User: The target is a fimbrial protein from Enterobacteriaceae.

Target sequence: MAREKSFIINLQDCGTDVSTVDVTFSGTPDGVQSEMLSIESGMDAASGLAIAILDDAKILIPLNQASKDYSLHSGKVPLTFYAQLRPVNSDVQSGKVNASATFVLHYD

Starting antibody Fv: VH: QVQLVQSGAEVKKPGASVKVSCKASGYNFLSYITQWVRQAPGQGLEWMGEIYPVIDETEYTENFKDRVTMTRDTSTSTVYMELSSLRSEDTAVYYCARTDIYRPPTYGYDVWGQGTLVTVSS VL: DIQMTQSPSSLSASVGDRVTITCGASENIGNYLNWYQQKPGKAPKLLIYGASYLKDGVPSRFSGSGSGTDFTLTISSLQPEDFATYYCQNTHGNHDTFGQGTKVEIK

Predicted complex (target, then binder):
Amino acid sequence: MAREKSFIINLQDCGTDVSTVDVTFSGTPDGVQSEMLSIESGMDAASGLAIAILDDAKILIPLNQASKDYSLHSGKVPLTFYAQLRPVNSDVQSGKVNASATFVLHYD
Amino acid sequence: QVQLVQSGAEVKKPGASVKVSCKASGYNFLSYITQWVRQAPGQGLEWMGEIYPVIDETEYTENFKDRVTMTRDTSTSTVYMELSSLRSEDTAVYYCARTDIYRPPTYGYDVWGQGTLVTVSS
Amino acid sequence: DIQMTQSPSSLSASVGDRVTITCGASENIGNYLNWYQQKPGKAPKLLIYGASYLKDGVPSRFSGSGSGTDFTLTISSLQPEDFATYYCQNTHGNHDTFGQGTKVEIK
């Protein structure tokens, strides 16, 4: 979709004792929409935009907060997410979009 | 006022191409997704694809991805849809519409162009 | 792509009748479901977004309900100006998809 791009975190060789996992995406929040990931500023950078990270149901995962629980099983477990570029103010300028986030998995 | 104004009707021969324009006014078209939907005579609505003008990103349905190209001109706030290798089955009204992503959950198409009739006949 | 199936494909009703149109999705789409009205020769018009939210300016006799896979558009008291074709639309999938349409005719 032009409105969003999917990405996958592949879990492999999960142990038999683990039943669920959640993920926390960490990064610099947008100054106004703190649940969304900031994009890098600069002369060639787009402005007035931020990145919403969505779960497999396309529900927002707030930045720096745990996702819903995902069920695990032995073998490969693909976790699907979406990155969606959203306007966050009325003065949107086109340009380069670069951002970074880290993620932490929490097994239960 | 918020509106989308499309180019006029076209008559084409099989094998030709058509390029339909959709000019936005009354809003910042960079902030909205522009959609393209067609409707053959007496038929339902068929989604063709979308463009996000701020990043020049497109997505097309499988049926059209080899024949359709969507582009934009930021200086004129205009989106273009070009359909190549036309067949008689491509005879339809072609609509542009907009979707915002500010107001989940819907992605509703809240503003539509007036439609452009493209007739493909030999 | 997610298939959207409307029922019925057409119906006839009298002014004042309650009209119900259903839409089924081939997989769970949450509330990512919109309803449109289209009159002959005109572009579609958004009525309901997010399954149940009435667009500004749409008469309150229109309502939407459902989530997941089963959705309903209701016209509580049909008016002469409601003669039209109605479409549901999925916006949850990788591609937006429309139902085949329901034509509403006034008896």

All structures and outcomes here are computed predictions, untested by experiment.

Numbering each chain sequentially, what does light H92F do?

Expert: It is predicted to boost binding. This CDR-L3 position keeps its backbone hydrogen bond to target K58, while phenylalanine adds packing against target A57 and K58. The more hydrophobic ring probably suits alanine's methyl group and lysine's carbon chain. This becomes the working design.

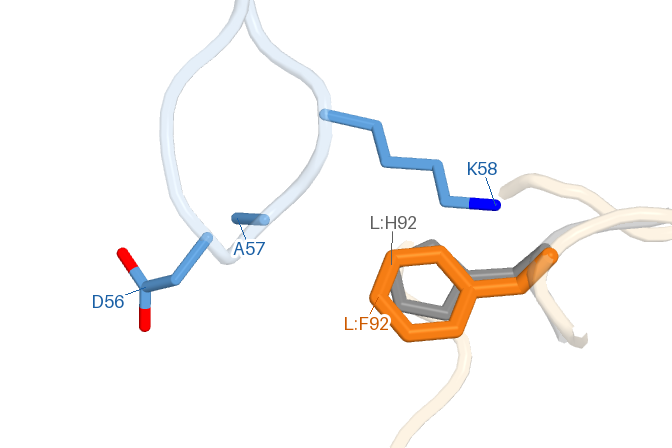
Light H92F beside target D56, A57 and K58, with the old side chain gray, the new one orange and target residues blue. Only one of the repeated predictions is pictured each time, with dashes for its possible hydrogen bonds; the text follows the consensus of the predictions, so the two can differ.

User: What about heavy Y52V?

Expert: Predicted binding is about the same. In CDR-H2, valine still rests against target A2 and R3 but loses tyrosine's packing and hydrogen bond with target L85. A new backbone hydrogen bond between heavy V54 and target G95 may help compensate. The working design keeps tyrosine.

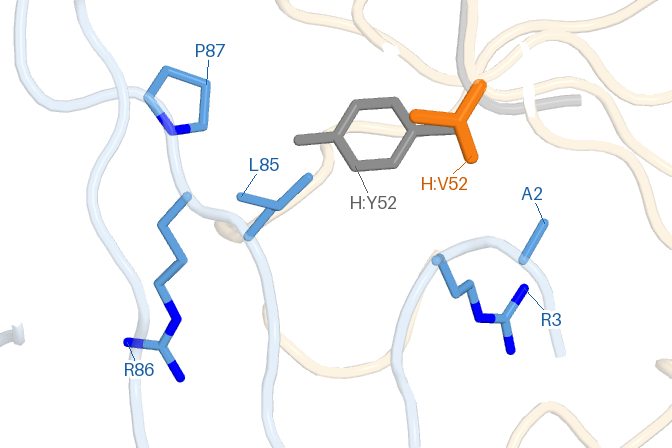
Heavy Y52V with target A2, R3 and L85 to P87.

User: And light G30Y?

Expert: This design is a better predicted binder. Glycine in CDR-L1 makes no lasting contact, whereas tyrosine reaches target A57, and light Y32 gains a hydrogen bond to that residue's backbone. Covering more of this loop likely helps, and the replacement is carried forward.

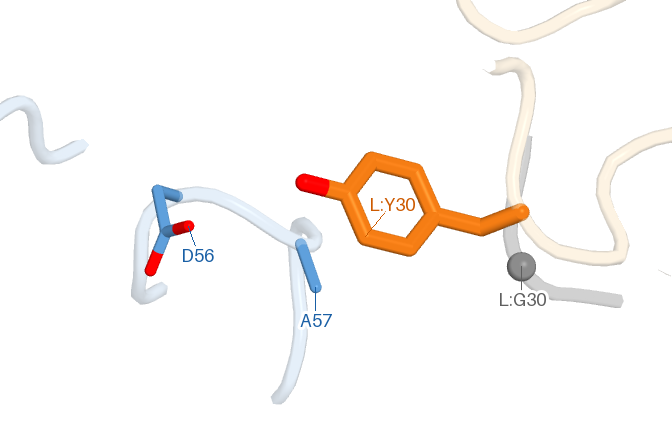
Light G30Y with target D56 and A57.

User: How does heavy L30F fare?

Expert: It is computed to be strongly unfavorable and is dropped. The CDR-H1 ring keeps leucine's contact with target V92 and adds target S94, but heavy S31 loses target P87 and heavy E50 loses its hold on target A2. The extra bulk may shift the neighboring loops.

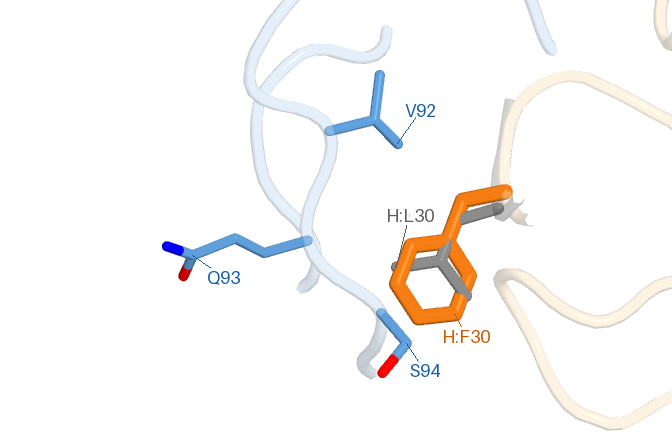
Heavy L30F with target V92, Q93 and S94.

User: What happens with heavy E59K?

Expert: The charge reversal is computed to be roughly neutral and is not kept. Glutamate lies against target M1 and hydrogen-bonds to its backbone; lysine gives up both and sits near the similarly charged target R3. The contacts do not explain why this is tolerated.

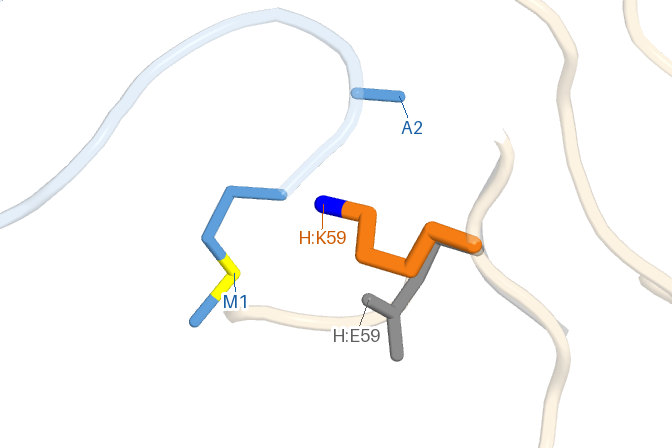
Heavy E59K with target M1 and A2.

User: And heavy P104D?

Expert: Predicted binding hardly changes. Neither residue at this CDR-H3 position consistently touches the target, and proline stays.

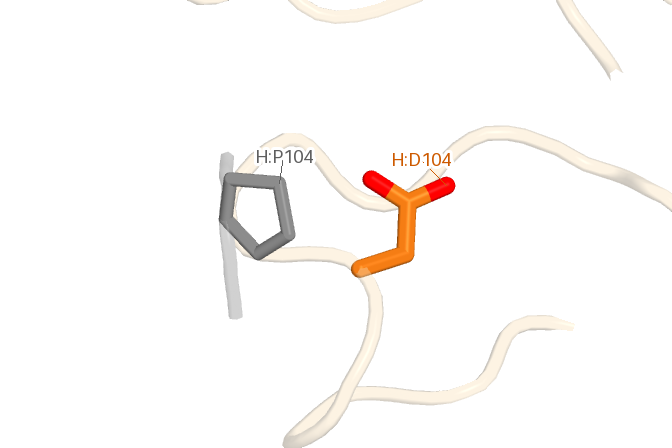
Heavy P104D, with the old binder overlaid on the new pose and no target residue near enough to draw.

User: What does heavy Y52N do?

Expert: It is predicted to diminish binding. Tyrosine's contacts with target A2 and L85 disappear, asparagine finds no stable partner, and heavy I33 comes away from target R3. Since valine is tolerated, polarity seems a likelier cause than size. The working design is unchanged.

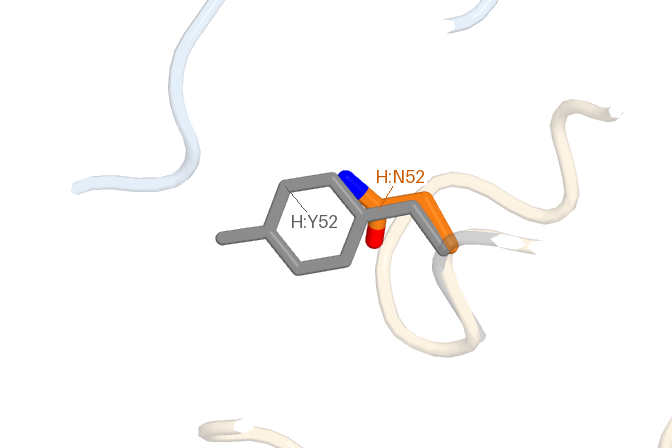
Heavy Y52N, with the old binder overlaid on the new pose and no target residue near enough to draw.

User: What about heavy S31L/Y52V/I101L?

Expert: The combination is computed to be favorable and becomes the working design. Heavy L31 meets target P87 and V92 as serine does, but offers more nonpolar surface. Heavy V52 keeps target A2 and trades target L85 for R3, while heavy L101 keeps target P87 and also reaches R3. The backbone bond between heavy V54 and target G95 appears again. Better hydrophobic packing is plausible, though no single replacement can take the credit.

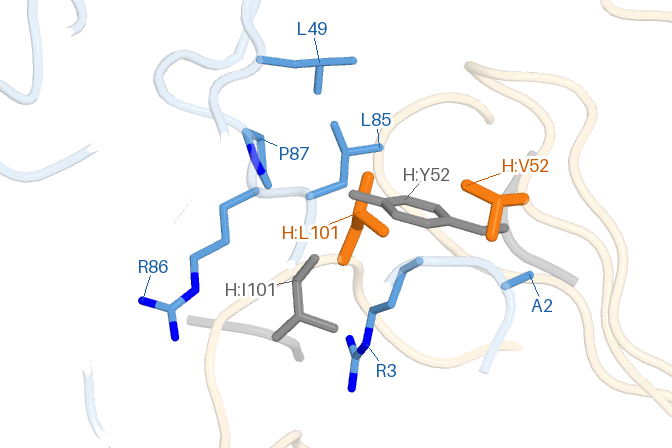
Heavy Y52V/I101L with target A2, R3, L49 and L85 to P87.

User: And light N94D?

Expert: This is a comparable predicted binder, so asparagine stays. Aspartate loses the side-chain hydrogen bond to target M1's backbone, but the bond between the two backbones survives and may be enough.

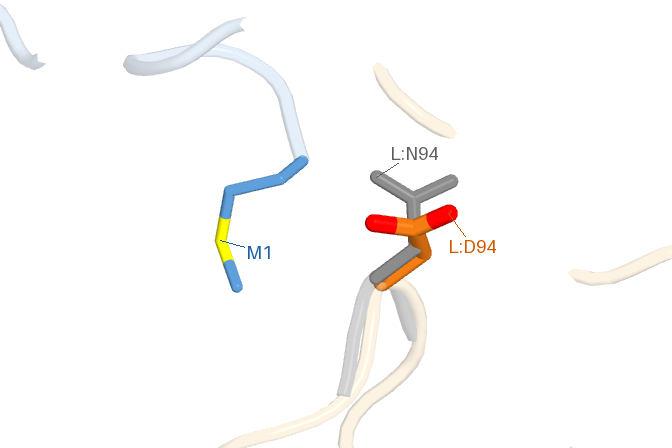
Light N94D with target M1.

User: How about heavy N28Q?

Expert: It leaves predicted binding essentially level and is not adopted. Both amides hydrogen-bond to the backbone of target S90, so the extra length apparently adds nothing.

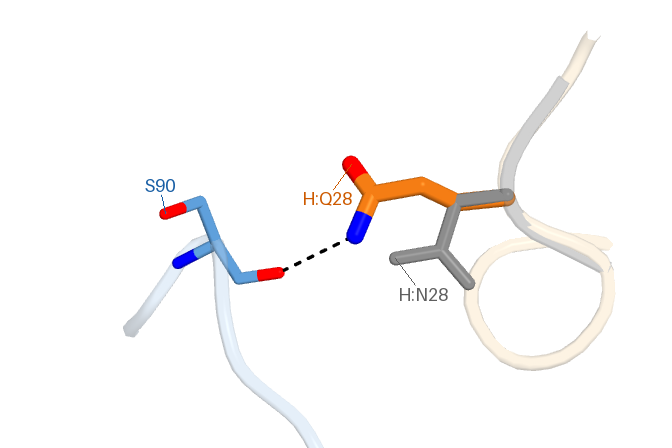
Heavy N28Q with target S90.

User: What comes of heavy E50K/T58V with light T91N?

Expert: That design is a much poorer predicted binder and is set aside. Heavy E50 sits against target A2 and accepts a hydrogen bond from its backbone, which lysine's side chain cannot do. Heavy position 58 only grazes target A2 either way, and light position 91 loses a marginal contact with target M1. Light N94 also loses its bonds to that residue. A loosened grip on the target's N-terminus is a likely cause, but the replacements are not tested separately.

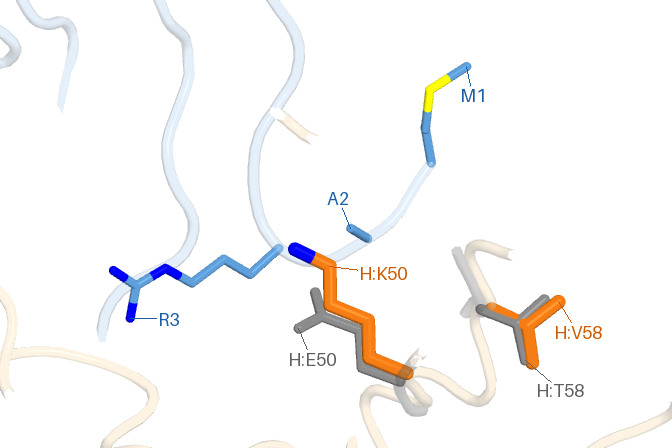
Heavy E50K/T58V with target M1, A2 and R3.

User: And heavy N28V/E50W with light Y30A?

Expert: Together they are predicted to diminish binding sharply, and none is kept. Heavy V28 loses the hydrogen bond to target S90, heavy W50 leans on target R3 instead of bonding to A2, and light A30 no longer reaches target A57. Any of these losses could contribute.

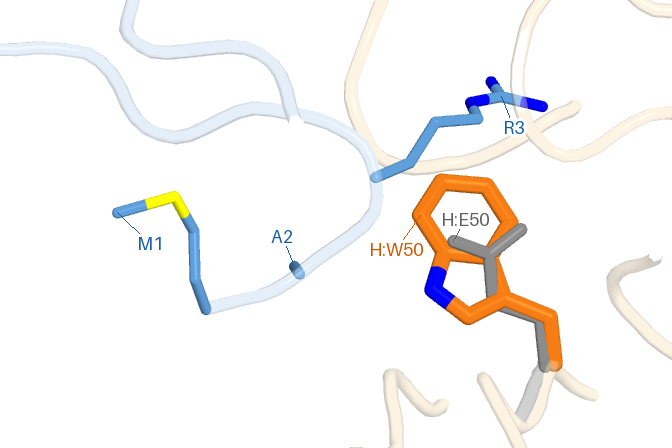
Heavy E50W with target M1, A2 and R3.

User: What does light D96N change?

Expert: Computed binding is much the same. Either residue only brushes target M1, so the charge seems dispensable in the working design, which retains aspartate.

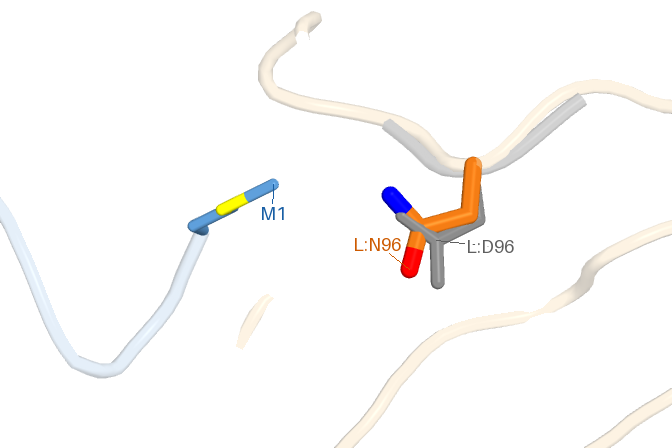
Light D96N with target M1.

User: How does heavy V54L/T106I with light Y30S fare?

Expert: The set is computed to be highly unfavorable and is discarded. Heavy L54 retains valine's contacts with target L49, S94 and G95 and adds V92 and Q93. Heavy I106 loses a faint contact with target R3, and light S30 gives up tyrosine's packing on target A57. Losing that ring or crowding heavy position 54 could be responsible, but the effects cannot be separated.

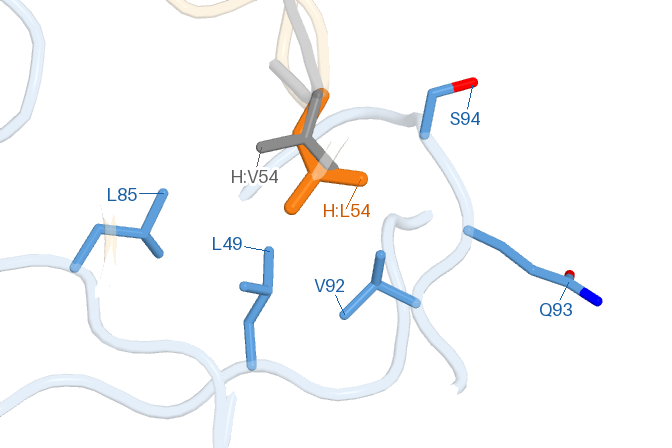
Heavy V54L with target L49, L85 and V92 to S94.

User: And heavy V52A?

Expert: It makes little difference to predicted binding, and valine stays. Valine nestles against target A2 and R3, while alanine scarcely reaches A2, suggesting that this packing contributes little.

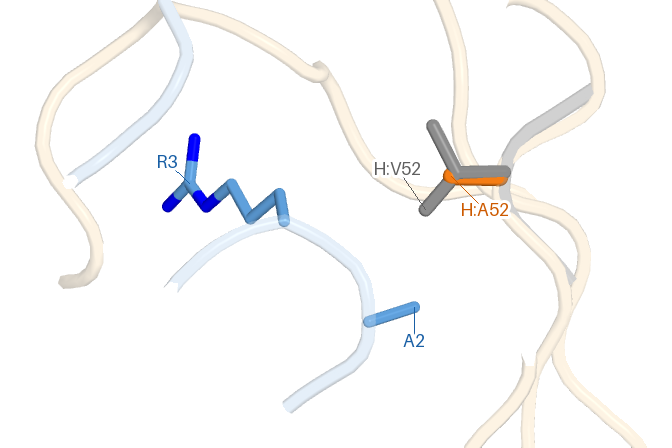
Heavy V52A with target A2 and R3.

User: What about light F92V?

Expert: The result is a far poorer predicted binder, so phenylalanine remains. Valine preserves both the backbone hydrogen bond and the packing with target K58, so the local contacts do not explain the drop. Light N94 does lose its bonds to target M1, hinting that the larger ring helps position CDR-L3.

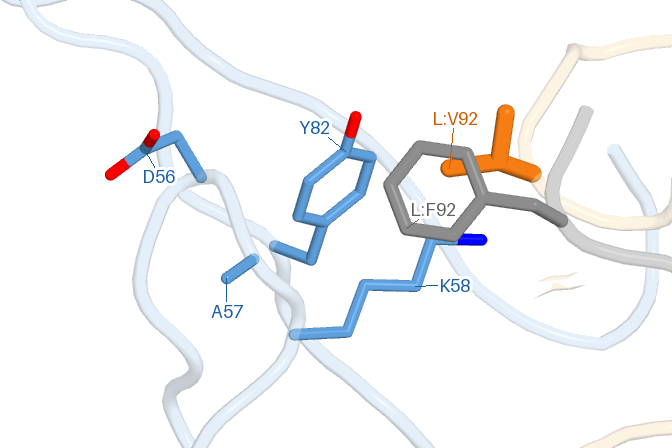
Light F92V with target D56, A57, K58 and Y82.

User: Which design is best overall, and what does this target want?

Expert: The best combines heavy S31L/Y52V/I101L with light G30Y/H92F. It is a far better predicted binder than the start, with a confidently modelled interface.

Final design: VH: QVQLVQSGAEVKKPGASVKVSCKASGYNFLLYITQWVRQAPGQGLEWMGEIVPVIDETEYTENFKDRVTMTRDTSTSTVYMELSSLRSEDTAVYYCARTDLYRPPTYGYDVWGQGTLVTVSS VL: DIQMTQSPSSLSASVGDRVTITCGASENIYNYLNWYQQKPGKAPKLLIYGASYLKDGVPSRFSGSGSGTDFTLTISSLQPEDFATYYCQNTFGNHDTFGQGTKVEIK

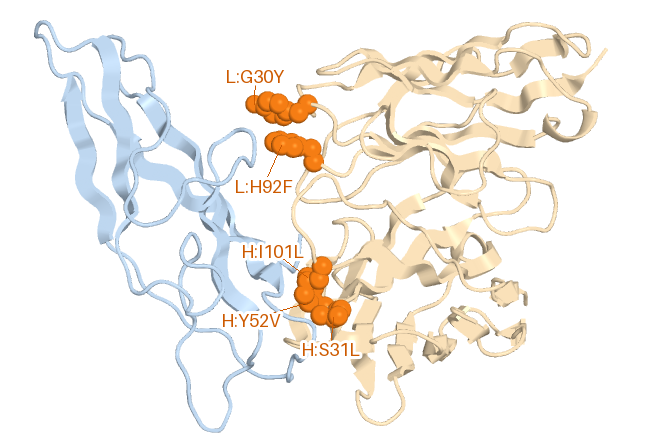
The whole final complex, with the target pale blue, the binder pale orange and side chains that differ from the start as orange spheres.

The predictions favor aromatic rings at light 30 and 92, against target A57 and K58, and each is supported by a single replacement. They also favor aliphatic side chains on the heavy chain: leucines at 31 and 101 around target P87, supported only in combination, and leucine at 30 beside target V92 and S94. Heavy V54 and I55 cover target L49 and L85.

The target's N-terminus is held by hydrogen bonds from heavy E50 and light N94 to its backbone. An acceptor at heavy 50 looks worth keeping, although that evidence comes from combined replacements. Heavy 52 accepts tyrosine, valine or alanine, and the single replacements at heavy 28, 59 and 104 and light 94 and 96 make little difference.

The predictions argue against phenylalanine at heavy 30, asparagine at heavy 52, valine at light 92, and combinations that remove heavy E50 or light Y30.